The cryptic POLO box 1 domain of the Aedes aegypti kinase PLK4 posed a mixed chemical problem. At the site studied here, nonpolar side chains from a helix and neighbouring strands lay among lysines and arginines, so a binder had to cover hydrophobic surface while accommodating positive charge.

Target sequence: KKRLDIPPLNTARLLPNRHKTKNAILSIRSSGEVVLEFIKFKTRYKENRVVDVCRISSDGLRFVLYHPDGGKGVPIEEEPPDLPPGGADSIFSYENLPEKHWKKYQYAARFVQMVKAK

Starting antibody Fv: VH: QVQLQQSGPRLVRPSQTLSLTCAISGDSISSENVVLSWIRQSPSRGLEWLGRTYYNKRWNDDYAVSVKSRITVNPDTSRNQFTLQLNSVTPEDTALYYCARNSDGDILRFDVLGYWGQGTLVTVSS VL: QSALTQPASVSGSPGQSITISCTGTSSDIGYFNAVSWYQQHPDKAPKVLLYEVDERPSGVSSRFSGSKSGNTASLTISGLQAEDQADYHCSSLTKNMLVVFGGGTKLTVL

Predicted complex (target, then binder):
Amino acid sequence: KKRLDIPPLNTARLLPNRHKTKNAILSIRSSGEVVLEFIKFKTRYKENRVVDVCRISSDGLRFVLYHPDGGKGVPIEEEPPDLPPGGADSIFSYENLPEKHWKKYQYAARFVQMVKAK
Amino acid sequence: QVQLQQSGPRLVRPSQTLSLTCAISGDSISSENVVLSWIRQSPSRGLEWLGRTYYNKRWNDDYAVSVKSRITVNPDTSRNQFTLQLNSVTPEDTALYYCARNSDGDILRFDVLGYWGQGTLVTVSS
Amino acid sequence: QSALTQPASVSGSPGQSITISCTGTSSDIGYFNAVSWYQQHPDKAPKVLLYEVDERPSGVSSRFSGSKSGNTASLTISGLQAEDQADYHCSSLTKNMLVVFGGGTKLTVL
């Protein structure tokens, strides 16, 4: 059975951090949660908007995915978008994370390790 | 199309500073997705990654542990180039030096080196 | 000494398959799935063959394939051709977000 074969990320003892790349904003929150906000230019709104959000627990064992405003996205703010009133689109454990999300998880893990190395 | 062109002296005396320049065309070195690296190659050690620099809010650099005390990588945005300075060289620093840029991606995917300079053989000798 | 260990040389005949190994510590190669392979012909800079263990850039033949198990990655070249005679280097992203290379493997096509 296929599994994600890298160690779970862990943000223990890390301070909050926010790091913007071309297509995403990566954060470590005060709770230790890692948040990925994926950004897309929306021609309808003539601006970049946050269209996907992934939240990963401080111990790396829980992965939560949602699409702000039903996929229309929301404007970029200092704080990540809240969960929609109806809840997350998907919730997975690290052990059962689908392969289609492995690259997202690894991206977050690289961010965490980059923060630790500084 | 991205191209990297190296320049610099080929002979350096022990204890001096090795200094090489890499000029980039086809892309801006301050772009959010660009990471610039130096690598060297010798028969006894193979390829050796030395360090990188990239712009994100400010210029950031990271260096291999083996050279960290002696290395500086400096960007020059006005000329779209970056330099390697390696202090206090010894004959063990004799190598073919390459500059490189990451393949398309972002700063968290810098480890894939898709664009390379032509190489500069530097001899450290009395 | 290189952080990643490769055989110094391998050889094969045209049409055969060969495999080149690349081994390191869990910190150097086992922490991420971020192994790359480079082909280098004489007097030329390295060229990316594979990245992220088994991904091929556009234009690289499907004869080149990769795998990783634990702390060992492998490059396999099937249908060996004369132009495959070159040096092959592996690299990995370390736990500390640095890059390390193997010592290189000289492939001879007989």

All structures and outcomes were computational predictions, and none was measured in a laboratory. H: and L: mark the antibody's heavy and light chains, unprefixed residues belong to the target, and numbering is sequential along each chain.

Initially, H:Leu108 lay against Leu26, Tyr107, Phe111 and Met114, H:Asn56 engaged His19, and light-chain glutamates paired with Lys103 and Arg110. Each mutant was made from and compared with the reference, the best design at that point.

## Mutant 1

Combining H:glutamate 32 to asparagine, H:asparagine 56 to serine and L:methionine 97 to phenylalanine was predicted to be very harmful. In CDR-H1, H:Asn32 gained a hydrogen bond to the Lys20 backbone, but in CDR-H2, H:Ser56 lost the hydrogen bond and packing with His19. L:Phe97 in CDR-L3 kept methionine's partners, although other light-chain packing on the helix was lost. No single mutation could be blamed, and none was kept.

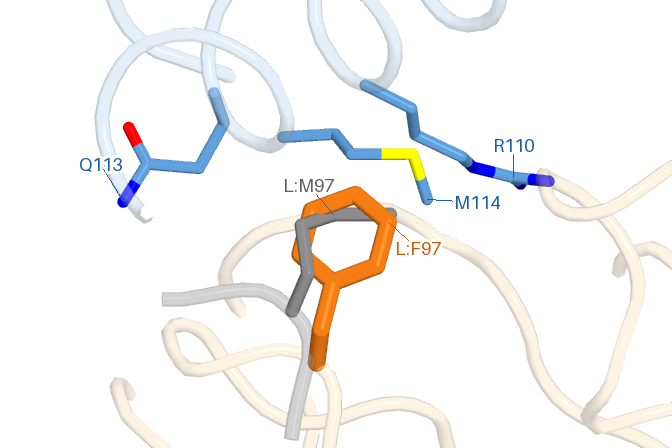
L:methionine 97 to phenylalanine is shown with the old side chain gray, the new one orange and target residues Arg110, Gln113 and Met114 blue. Here and below, any dashes link polar atoms that lie close in one sampled model; some don't hold up in repeat predictions, and the text doesn't count them.

## Mutant 2

H:arginine 52 to isoleucine was predicted to be neutral and was not retained. Neither side chain made a stable target contact from this CDR-H2 position, which probably explained the tolerance.

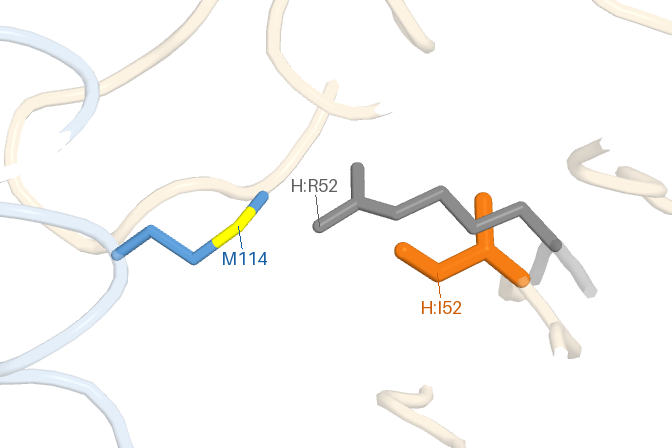
H:arginine 52 to isoleucine is shown with Met114.

## Mutant 3

Predicted affinity probably fell with L:glutamate 55 to aspartate, so the reference stood. The shorter CDR-L2 acid still formed a salt bridge with Lys103, but H:Leu108 lost its packing on Met114. Preserving the bridge with less reach may have shifted the antibody.

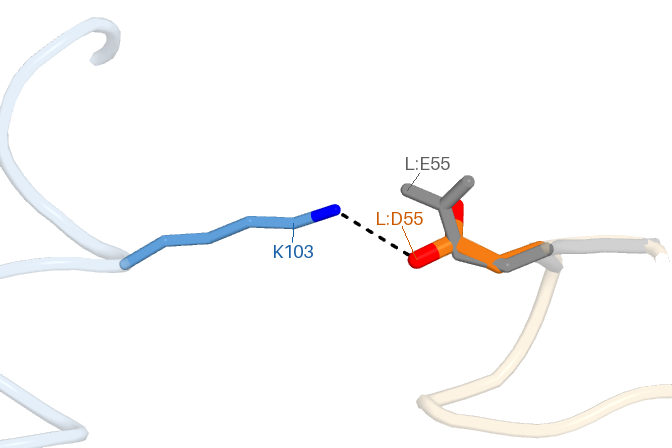
L:glutamate 55 to aspartate is shown with Lys103, the old binder superimposed on the new pose.

## Mutant 4

The modelled interaction got stronger with H:leucine 108 to phenylalanine, giving a new reference. This CDR-H3 residue kept Tyr107, Phe111 and Met114 as partners and gained packing on His19 and Arg110, while giving up Leu26 and a backbone hydrogen bond to Arg110. The broad ring plausibly suited the aromatic patch between strand and helix. A new salt bridge from H:Glu32 to Lys20 may also have contributed.

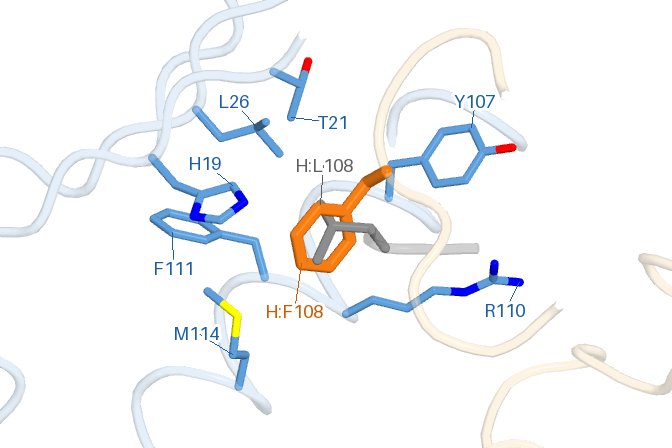
H:leucine 108 to phenylalanine is shown with His19, Leu26, Tyr107, Arg110, Phe111 and Met114.

## Mutant 5

H:arginine 109 to alanine was predicted to be harmless, but was not adopted. The CDR-H3 arginine had only grazed Tyr107, and alanine made no lasting contact, so apparently there was little to lose.

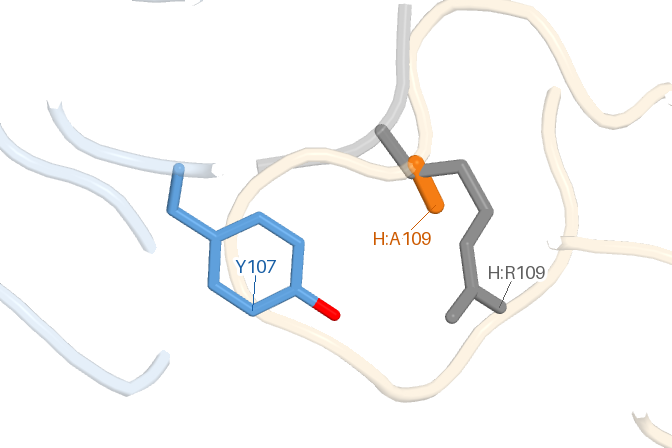
H:arginine 109 to alanine is shown with Tyr107.

## Mutant 6

With L:tyrosine 31 to arginine, predicted affinity fell sharply, and tyrosine was kept. Its ring, in CDR-L1, had rested against Pro7 and Gln113. Arginine still touched Pro7 but met Gln113 through a hydrogen bond, and the heavy chain lost polar contacts with Lys20. Replacing a flat ring with a flexible cation probably suited this basic surface poorly.

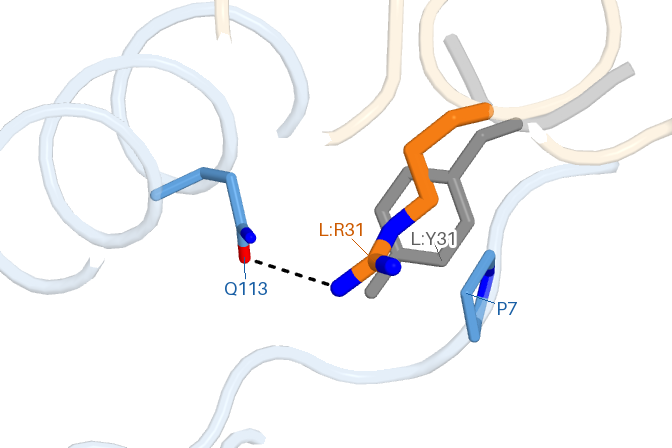
L:tyrosine 31 to arginine is shown with Pro7 and Gln113.

## Mutant 7

H:aspartate 106 to asparagine left predicted affinity essentially unchanged and was set aside. This CDR-H3 aspartate had no consistent partner in the reference. Asparagine brought a backbone hydrogen bond with Asn23, perhaps offset by loss of the salt bridge between H:Glu32 and Lys20.

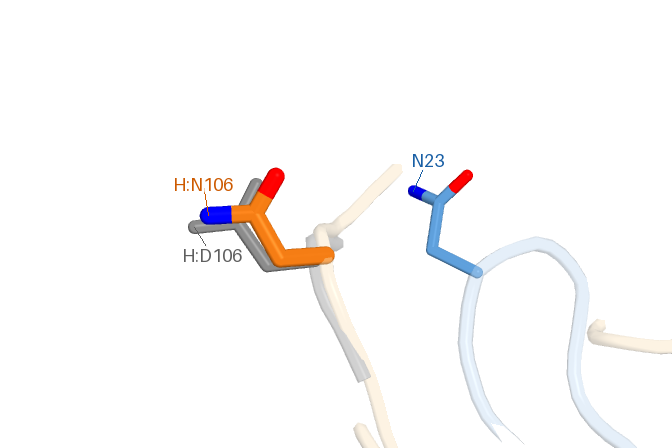
H:aspartate 106 to asparagine is shown with Asn23.

## Mutant 8

On its own, H:asparagine 56 to serine was predicted to be deleterious and was discarded. Serine kept a hydrogen bond to His19, but neither packed against it nor bonded to the Lys20 backbone. The longer amide seemed better able to span both strand residues, which may partly account for mutant 1.

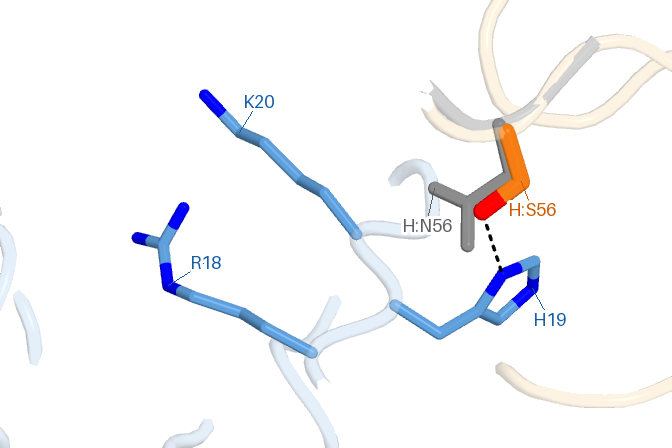
H:asparagine 56 to serine is shown with Arg18, His19 and Lys20.

## Mutant 9

Predicted affinity rose slightly with H:lysine 57 to tyrosine, which was carried forward. The CDR-H2 lysine had lain against Arg18. Tyrosine preserved that contact, added a hydrogen bond to Arg18 and also reached Lys20. A neutral ring could plausibly cover these basic side chains without repelling them.

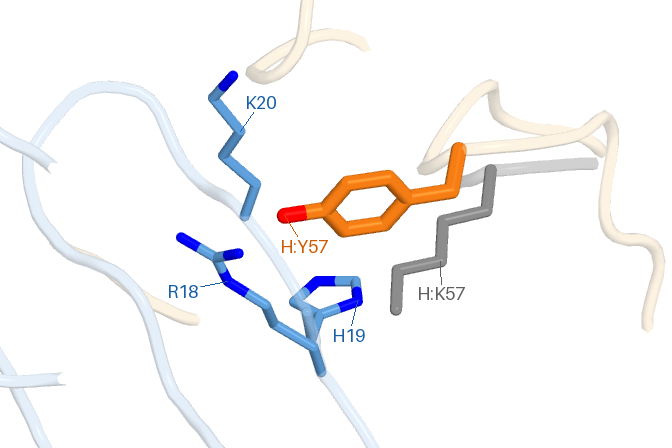
H:lysine 57 to tyrosine is shown with Arg18, His19 and Lys20.

## Mutant 10

H:phenylalanine 108 to histidine weakened the modelled interaction, leaving the reference in place. Histidine hydrogen-bonded to Arg110 and the Lys103 backbone but left His19, Phe111 and Met114, while H:Ile107 lost Ala24 and Leu26. The polar contacts apparently did not repay the lost nonpolar packing.

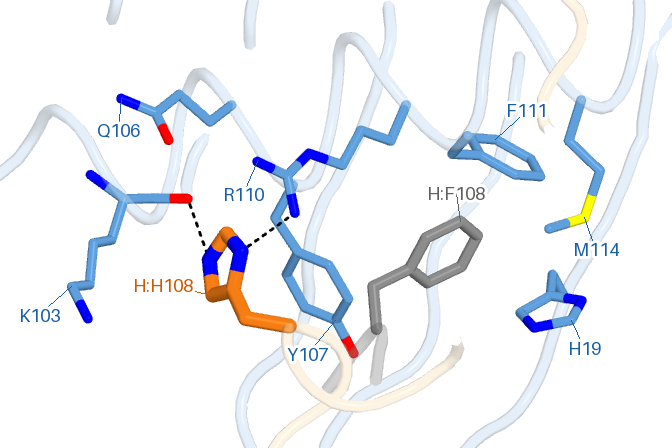
H:phenylalanine 108 to histidine is shown with His19, Lys103, Tyr107, Arg110, Phe111 and Met114.

## Mutant 11

Together, H:aspartate 61 to tyrosine, L:leucine 93 to aspartate and L:methionine 97 to histidine were predicted to be neutral and were not kept. In CDR-L3, L:Asp93 added a salt bridge to Arg110, whereas L:His97 retained Met114 but lost Arg110 and Gln113. H:Tyr61 in CDR-H2 gave up a marginal contact with Lys118. Gains and losses may have cancelled.

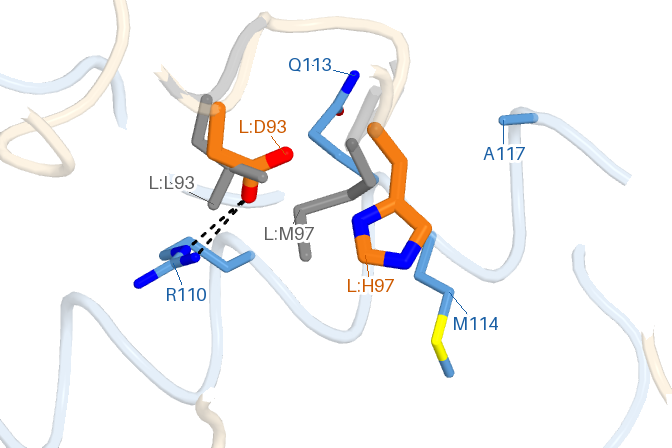
L:methionine 97 to histidine and L:leucine 93 to aspartate are shown with Arg110, Gln113, Met114 and Ala117.

## Mutant 12

The combination of H:asparagine 60 to histidine, H:phenylalanine 108 to leucine and L:asparagine 33 to aspartate was predicted to be slightly beneficial and became the reference. H:His60 in CDR-H2 settled against Lys118, which asparagine had only brushed. The restored leucine held Tyr107, Arg110 and Phe111 but not His19 or Met114. In CDR-L1, L:Asp33 gained a backbone hydrogen bond with Gln106, but exchanged a hydrogen bond to Asp5 for a like-charge approach. The gain could not be assigned to one mutation.

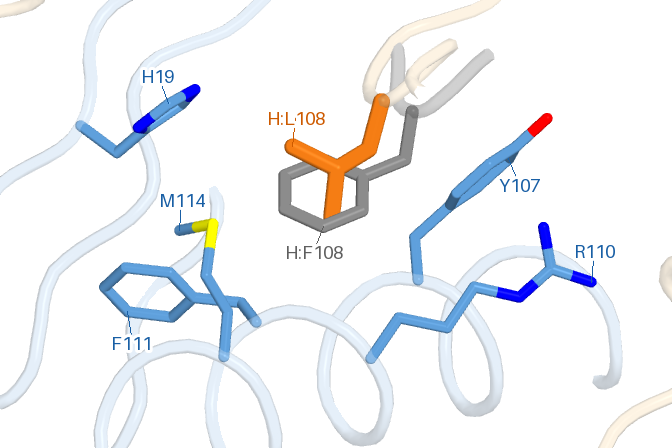
H:phenylalanine 108 to leucine is shown with His19, Tyr107, Arg110, Phe111 and Met114.

## Mutant 13

L:phenylalanine 32 to asparagine was predicted to be harmful and was dropped. The CDR-L1 ring had covered Gln106, Ala109, Arg110 and Gln113, whereas asparagine scarcely reached Gln113. A small amide probably could not replace such broad contact along the helix.

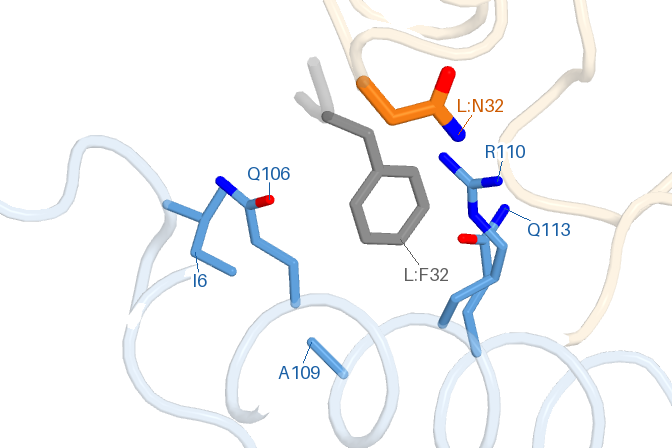
L:phenylalanine 32 to asparagine is shown with Ile6, Gln106, Ala109, Arg110 and Gln113.

## Mutant 14

Reverting L:aspartate 33 to asparagine made no clear difference to predicted affinity, so aspartate stayed. Asparagine recovered the hydrogen bond to Asp5 and kept the backbone bond with Arg110, but lost that with Gln106. This suggested that the charge here had contributed little to mutant 12.

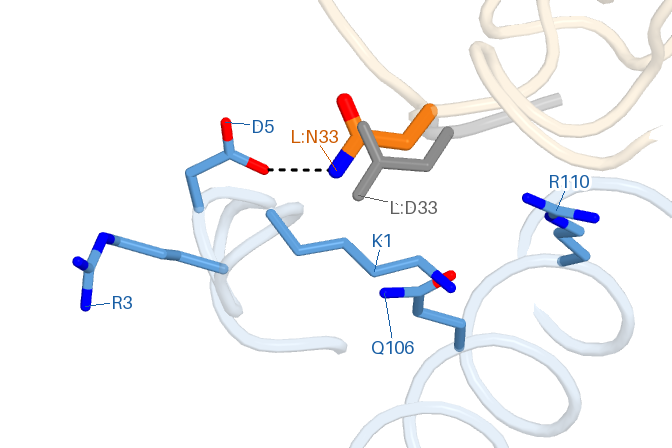
L:aspartate 33 to asparagine is shown with Lys1, Arg3, Asp5, Gln106 and Arg110.

## Mutant 15

With H:glycine 105 to asparagine, H:arginine 109 to lysine and H:aspartate 111 to asparagine, the modelled interaction got slightly stronger, and all three CDR-H3 mutations were retained. H:Lys109 packed against Tyr107 more fully than arginine had, H:Asn105 lost a backbone hydrogen bond with Asn23, and H:Asn111, like aspartate, had no stable partner. H:Leu108 lost Tyr107 but regained Met114 and its backbone bond with Arg110. The loop may have resettled favorably, although no mutation was tested alone.

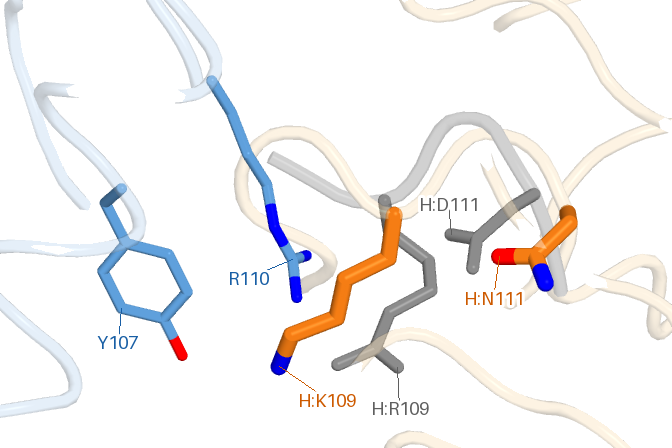
H:arginine 109 to lysine and H:aspartate 111 to asparagine are shown with Tyr107 and Arg110.

## Mutant 16

H:phenylalanine 110 to proline lowered predicted affinity and was rejected. The CDR-H3 ring had leaned on Met114, whereas proline made no persistent contact, and H:Asn56 lost its hold on Lys20. Proline may have constrained the loop as well as removing nonpolar surface.

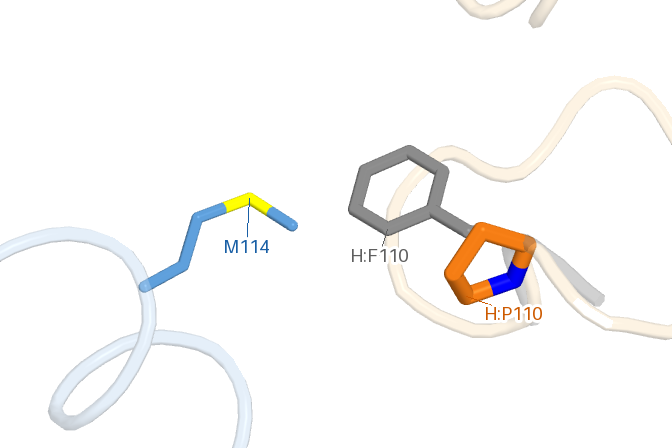
H:phenylalanine 110 to proline is shown with Met114.

## Final design and target preferences

Mutant 15 was the best design overall, with a confidently modelled interface and a predicted interaction far stronger than at the start. It differed from the starting Fv by H:Tyr57, H:His60, H:Asn105, H:Lys109, H:Asn111 and L:Asp33.

Final sequence: VH: QVQLQQSGPRLVRPSQTLSLTCAISGDSISSENVVLSWIRQSPSRGLEWLGRTYYNYRWHDDYAVSVKSRITVNPDTSRNQFTLQLNSVTPEDTALYYCARNSDNDILKFNVLGYWGQGTLVTVSS VL: QSALTQPASVSGSPGQSITISCTGTSSDIGYFDAVSWYQQHPDKAPKVLLYEVDERPSGVSSRFSGSKSGNTASLTISGLQAEDQADYHCSSLTKNMLVVFGGGTKLTVL

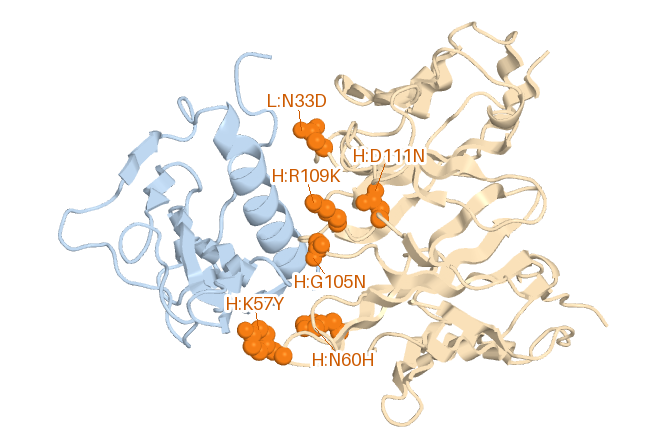
The final complex is shown with the target pale blue, the binder pale orange and side chains that differ from the start as orange spheres.

The predictions favored nonpolar coverage of the helix: leucine or phenylalanine at H:108 against Phe111, H:Phe110 against Met114, and the rings of L:Tyr31 and L:Phe32 around Pro7 and Gln113. Phenylalanine outperformed leucine at H:108 in the only isolated comparison, although the final design carried leucine. Along the strand from Arg18 to Lys20, they favored the amide of H:Asn56 and, slightly, tyrosine over lysine at H:57. L:Glu52 paired with Lys103 and Arg110, and L:Glu55 with Lys103, where glutamate was probably preferable to aspartate.

The predictions disfavored histidine at H:108, proline at H:110, arginine at L:31, asparagine at L:32 and serine at H:56. Positions with little target contact, such as H:52, H:106 and H:109, tolerated the mutations tried. Overall, a new hydrogen bond or salt bridge did not raise predicted affinity when broad packing on the helix was given up for it.